Scientist: The target is the LexA repressor DNA-binding domain-containing protein from Enterococcus.

Target sequence: MKTANRILLCIFNYRQEHDYSPAVREICGIVGLSSSSTVHKYMNRLREQKLINYVDGKSRTTTITAKGHKLVHELLNQHKKLSL

Starting binder: SPVEALEAVARYYAEKISKEKGLSSLEAELLYYDILYDMFMAAAKEPEFKKAVSEEKREDYLDEYLEKRDKLHKKIKKAKAQ

The predicted pose of the binder on its target:
């Protein structure tokens, strides 16, 4: 699975579990990236693709758009099929 | 190709800046991928570049650059810890 999609799923799962958004450093640890600046670059691409929104310079502001939720649903269905 | 042109320019600036700042070889390679990623992101907004490089290929290049960047960050952290 592509790293950008793993980050999107990480944000979705984290928000489901905690009722708030993950910090970038937490995403970094969960997805196994070495640098939070690399996570920021992936997140900027996800935002440009209109899959997420967030406020630059403010922690825990990441939300998933309607388009992003559609992709999450597709990814979860693909994962479920591969696991079964 | 337009991607090879970006790579050549990014390499030139990375080498120039690395020499000026006395960076290690790992730091110089990290700088190369940082410059390349930024140049590629900017180029990908231009119609002629989009015409020459498909969306799927653009995403693959950007993924590669970020993967290499993160691995270099890991290597640099390890080298500094020794």

Colleague: All structures and binding effects here are computed predictions, not experimental measurements.

Scientist: How does M41W+L66E change binding?

Colleague: It is predicted to erode binding severely, and no reliable pose emerges. In the starting binder, Met41 on helix 2 rests against target Arg45, and Leu66 on helix 4 against target Lys41 and Tyr42. Tryptophan adds bulk and glutamate puts charge into a greasy contact, so either could be responsible.

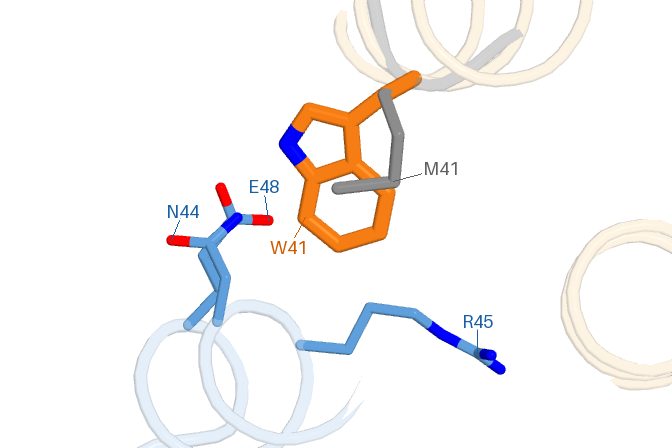
M41W overlaid on the starting pose near target Asn44, Arg45 and Glu48, with the old side chain gray, the new one orange and target residues blue. These views use one predicted model apiece and draw its polar contacts as dashes; the text counts only contacts that most of the models share.

Scientist: Might L66E+K77Q bind more poorly?

Colleague: Yes, far poorer binding is expected, again without a dependable pose. Binder Lys77, on helix 4, normally hydrogen-bonds to the backbone of target Ser34. Both mutants so far share Glu66, suggesting that charge is unwelcome beside target Tyr42, though neither tests it alone.

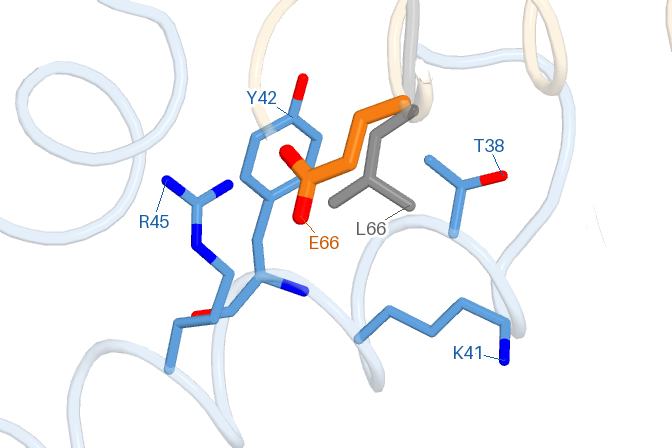
L66E overlaid on the starting pose near target Thr38, Lys41, Tyr42 and Arg45.

Scientist: Does binding survive L62T+D63S intact?

Colleague: No, modelled binding weakens sharply and the placement becomes uncertain. These helix 4 neighbours both hold target Arg45, Leu62 by packing and Asp63 by a salt bridge. Small hydroxyl side chains probably supply neither the surface nor the charge that arginine needs.

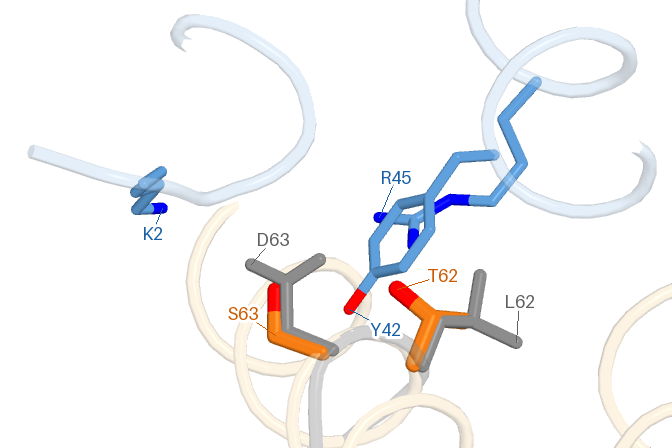
L62T+D63S overlaid on the starting pose near target Lys2, Tyr42 and Arg45.

Scientist: Should M41I+H73N keep, gain or lose binding?

Colleague: It is predicted to lose a great deal. Branched Ile41 fails to keep methionine's contact with target Arg45. On helix 4, Asn73 lies against target Ser35 as histidine does, but binder Asp70 trades its hydrogen bond to target Thr38 for new ones to Ser34. Either change could matter.

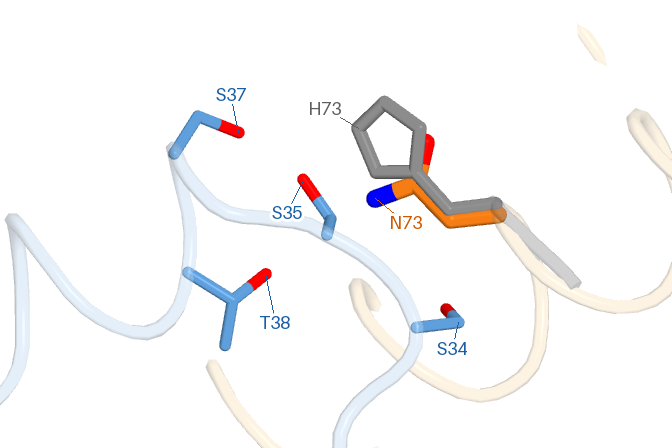
H73N beside target Ser34, Ser35, Ser37 and Thr38.

Scientist: What does Y37E+D70E do?

Colleague: It greatly erodes predicted binding. On helix 2, Glu37 forms a salt bridge with target Lys41 but gives up tyrosine's packing on Arg45. On helix 4, Asp70 nestles against the target's Leu33–Ser35 loop, hydrogen-bonding to its backbone and to Thr38. The longer Glu70 loses the Ser35 and Thr38 bonds, and binder Lys77 releases Ser34. New salt bridges apparently cannot compensate.

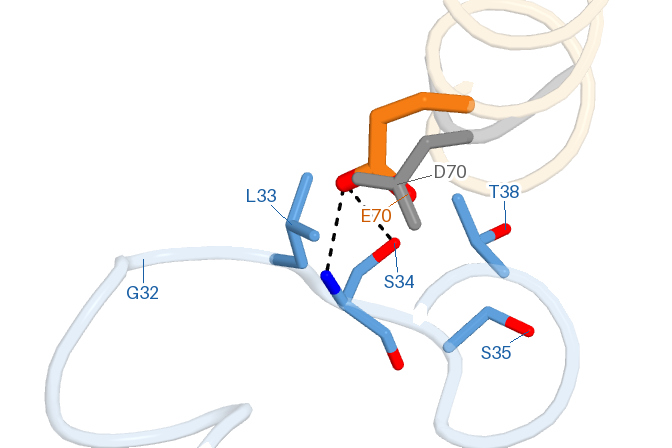
D70E beside target Leu33, Ser34, Ser35 and Thr38.

Scientist: Would you expect E59A+R69T to bind less well?

Colleague: Yes, much less well, with no trustworthy pose predicted. On binder helix 4, Glu59 pairs with target Arg45 and hydrogen-bonds to Gln49, while Arg69 hydrogen-bonds to target Ser37 and Thr38, close to the like charge of Lys41. Alanine cannot make a salt bridge and threonine has little reach, but their effects are inseparable here.

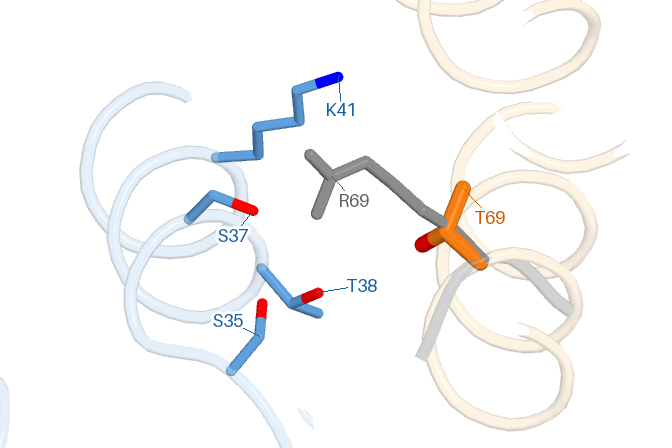
R69T beside target Ser35, Ser37, Thr38 and Lys41.

Scientist: Does binding hold up under E59M+L66A?

Colleague: No, it falls steeply in the prediction, leaving the pose unresolved. Met59 removes the charge facing target Arg45, and Ala66 shrinks the side chain facing target Lys41 and Tyr42. Like the previous mutant, this one lacks the acid at 59, a possible common cause.

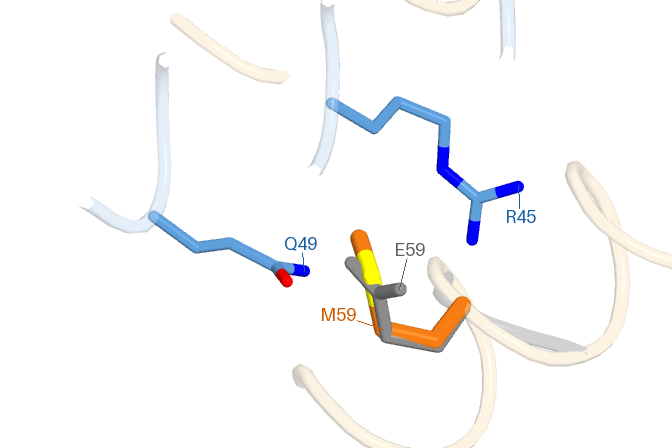
E59M overlaid on the starting pose near target Arg45 and Gln49.

Scientist: Is L66V+D70L likely to keep, gain or lose binding?

Colleague: It is expected to lose heavily, with no settled pose. Val66 offers a shorter, branched surface to target Tyr42. Leu70 resembles aspartate in shape but cannot accept hydrogen bonds from the target's loop or Thr38, which plausibly leaves their polar groups unsatisfied.

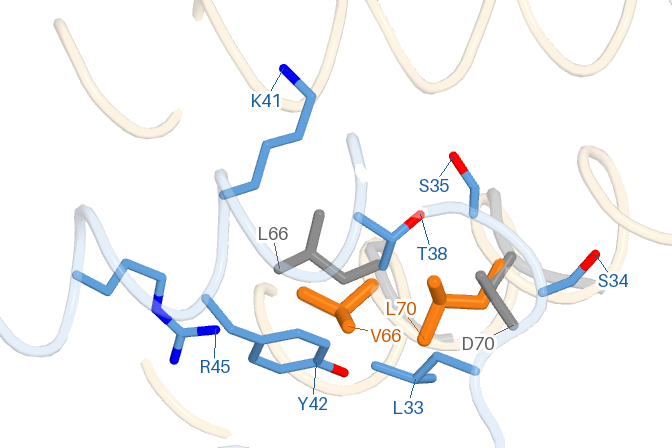
L66V+D70L overlaid on the starting pose near target Ser34, Ser35, Thr38, Lys41 and Tyr42.

Scientist: Briefly, how does E59D+R69S affect binding?

Colleague: It boosts predicted binding, and this mutant becomes the incumbent. Asp59 gives up target Gln49 but pairs with both Lys2 and Arg45. Ser69 makes no lasting contact, yet removes a positive charge beside target Lys41, which now pairs with Asp34 on binder helix 2. Relieved repulsion may help, although R69T also removes that charge, so keeping an acid at 59 may be the difference.

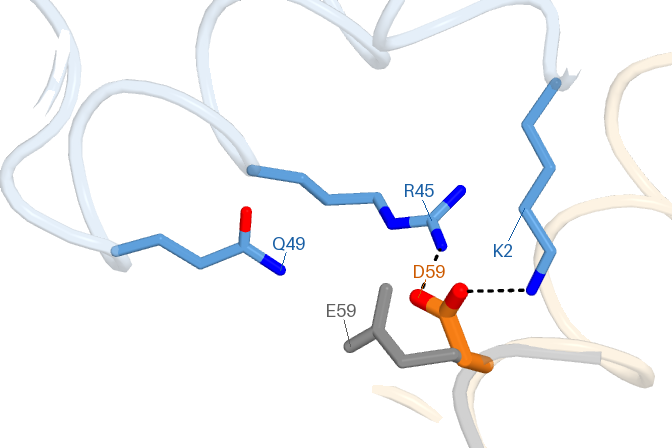
E59D beside target Lys2, Arg45 and Gln49.

Scientist: Might D60E+H73T bind more poorly than that incumbent?

Colleague: Yes, much poorer binding is expected. Binder Asp60, on helix 4, pairs with target Lys2, whereas Glu60 finds no steady partner despite the same charge. Thr73 lies on target Ser34 instead of Ser35, and binder Asp70 loses its bonds to Ser35 and Thr38. The pairing of binder Asp34 with target Lys41 also goes.

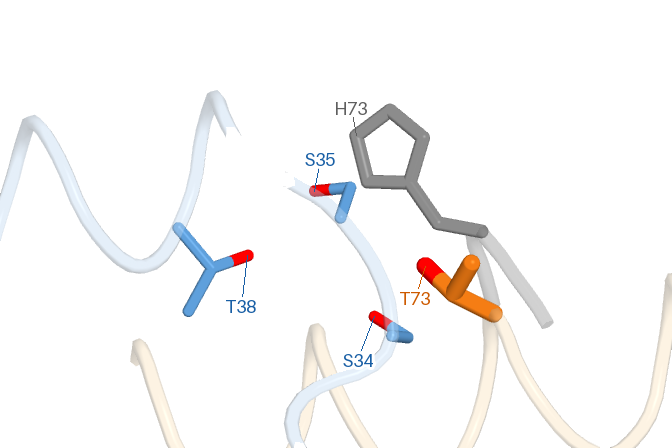
H73T beside target Ser34, Ser35 and Thr38.

Scientist: Does binding come through D38E+H73E intact?

Colleague: No, it is predicted to weaken greatly. Asp38, on binder helix 2, has no stable contact in the incumbent, and Glu38 only grazes target Lys41. Glu73 hydrogen-bonds to target Ser34 and Ser35, but binder Asp34 loses Lys41 and binder Tyr37 leaves Arg45. Those losses may outweigh the added bonds.

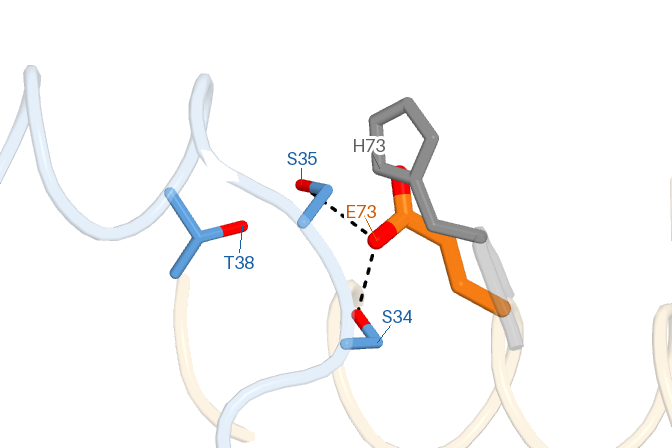
H73E beside target Ser34, Ser35 and Thr38.

Scientist: I'd like to know whether L66A+K74F keeps, gains or loses binding.

Colleague: It is predicted to gain, and becomes the incumbent, retaining E59D+R69S. Ala66 still packs against target Tyr42 but leaves Lys41. On helix 4, Phe74 merely brushes target Ser34, where lysine packs. Binder Tyr37 gains a hydrogen bond to target Lys41's backbone, and binder His73 one to target Ser37. A smaller residue at 66 may let the helices settle differently, though neither edit is isolated. Evidently Ala66, which fares badly alongside E59M, is acceptable in this setting.

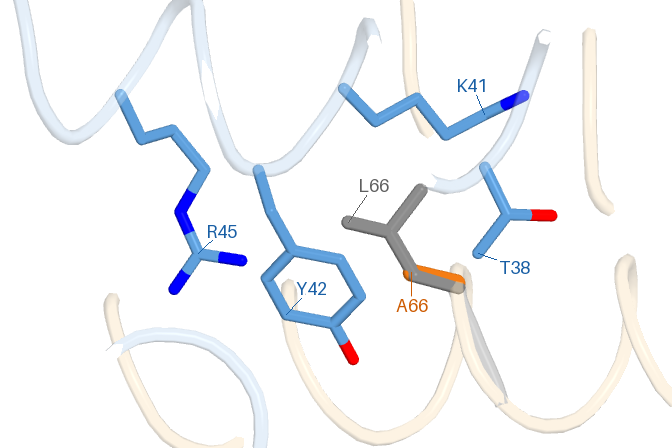
L66A beside target Thr38, Lys41, Tyr42 and Arg45.

Scientist: What happens to binding with E67P+D70Y?

Colleague: Modelled binding erodes drastically, and no convincing pose remains. Binder Glu67 only skims target Thr3 and Tyr42, but proline there could distort helix 4. Tyr70 puts a large ring where aspartate fits against the target's loop.

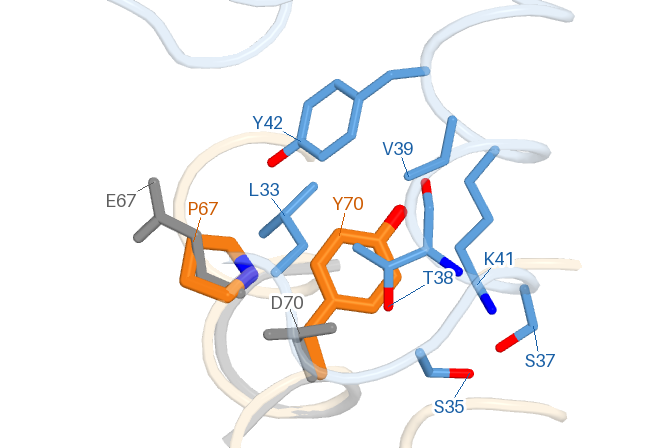
E67P+D70Y overlaid on the incumbent's pose near target Leu33, Ser35, Thr38 and Tyr42.

Scientist: Could L62K+D70Q be a poorer binder?

Colleague: Yes, a far poorer one is expected, with its placement uncertain. Lys62 replaces packing against target Arg45 with a potentially repulsive charge. Gln70 can hydrogen-bond, but is longer than aspartate and neutral, so probably suits the loop less well.

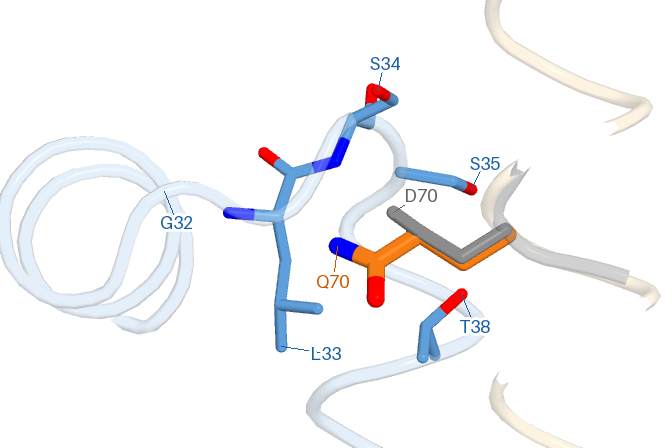
D70Q overlaid on the incumbent's pose near target Leu33, Ser34, Ser35 and Thr38.

Scientist: Does binding withstand K45Y+E67D?

Colleague: No, it weakens in the prediction, though less drastically. On binder helix 2, Tyr45 hydrogen-bonds to target Glu48, which lysine hardly reaches. Asp67 still grazes target Tyr42 but no longer Thr3, and binder Asp63 loses a salt bridge to target Lys2. That loss may outweigh the new bond.

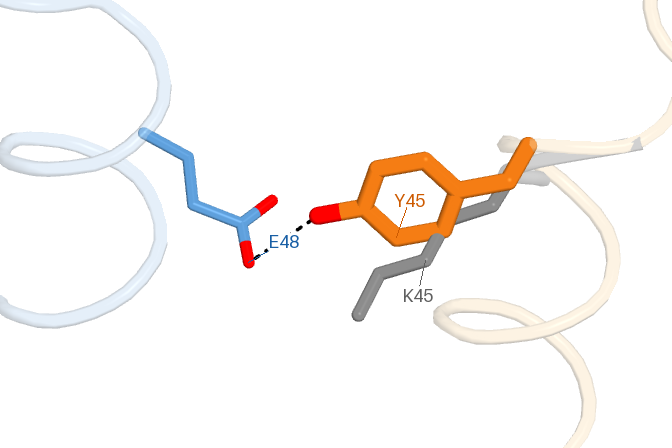
K45Y beside target Glu48.

Scientist: And is D70S+F74N expected to keep, gain or lose binding?

Colleague: It is predicted to lose badly, with no reliable pose. Ser70 is probably too short to span the target's loop and Thr38. Binder Phe74 has only marginal contact with target Ser34 to lose, so suspicion falls on position 70, where every replacement accompanies a large drop.

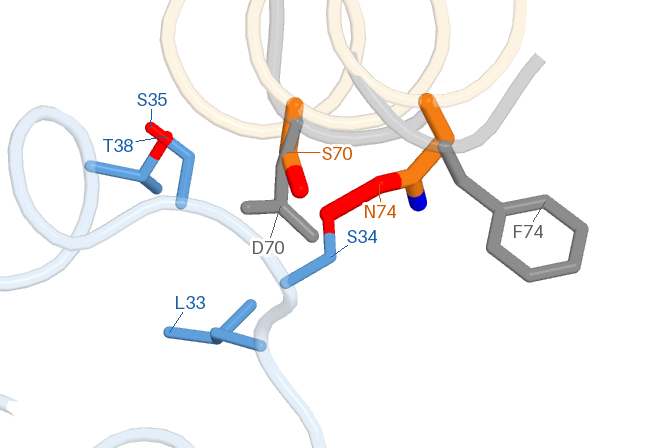
D70S+F74N beside target Leu33, Ser34, Ser35 and Thr38.

Scientist: Which design is best overall?

Colleague: The one carrying E59D+L66A+R69S+K74F. It has a confidently modelled interface and is predicted to bind far better than the start.

Final binder: SPVEALEAVARYYAEKISKEKGLSSLEAELLYYDILYDMFMAAAKEPEFKKAVSEEKRDDYLDEYAEKSDKLHFKIKKAKAQ

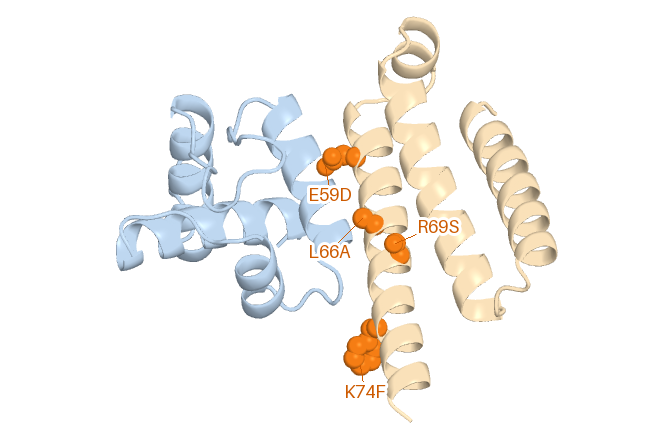
The final complex, with the target pale blue, the binder pale orange and side chains that differ from the start as orange spheres.

Scientist: What does this target want from a binder?

Colleague: The predictions favor acids facing its basic residues: binder Asp59, Asp60 and Asp63 around target Lys2 and Arg45, and binder Asp34 at target Lys41. They favor packing alongside those charges, with binder Met41 and Leu62 on Arg45, Tyr37 on Lys41, and a small nonpolar Ala66 on Tyr42. At the target's Leu33–Ser35 loop and adjoining helix, they favor binder Asp70, supported by His73 and Lys77. Binder Ser69 and Phe74 belong to the best design but make little direct contact.

Because edits come in pairs, individual assignments remain inferences. Still, the predictions argue against replacing binder Asp70 or His73, neutralizing position 59, putting charge at 62 or 66, introducing proline into helix 4, or trading established packing for an extra polar bond.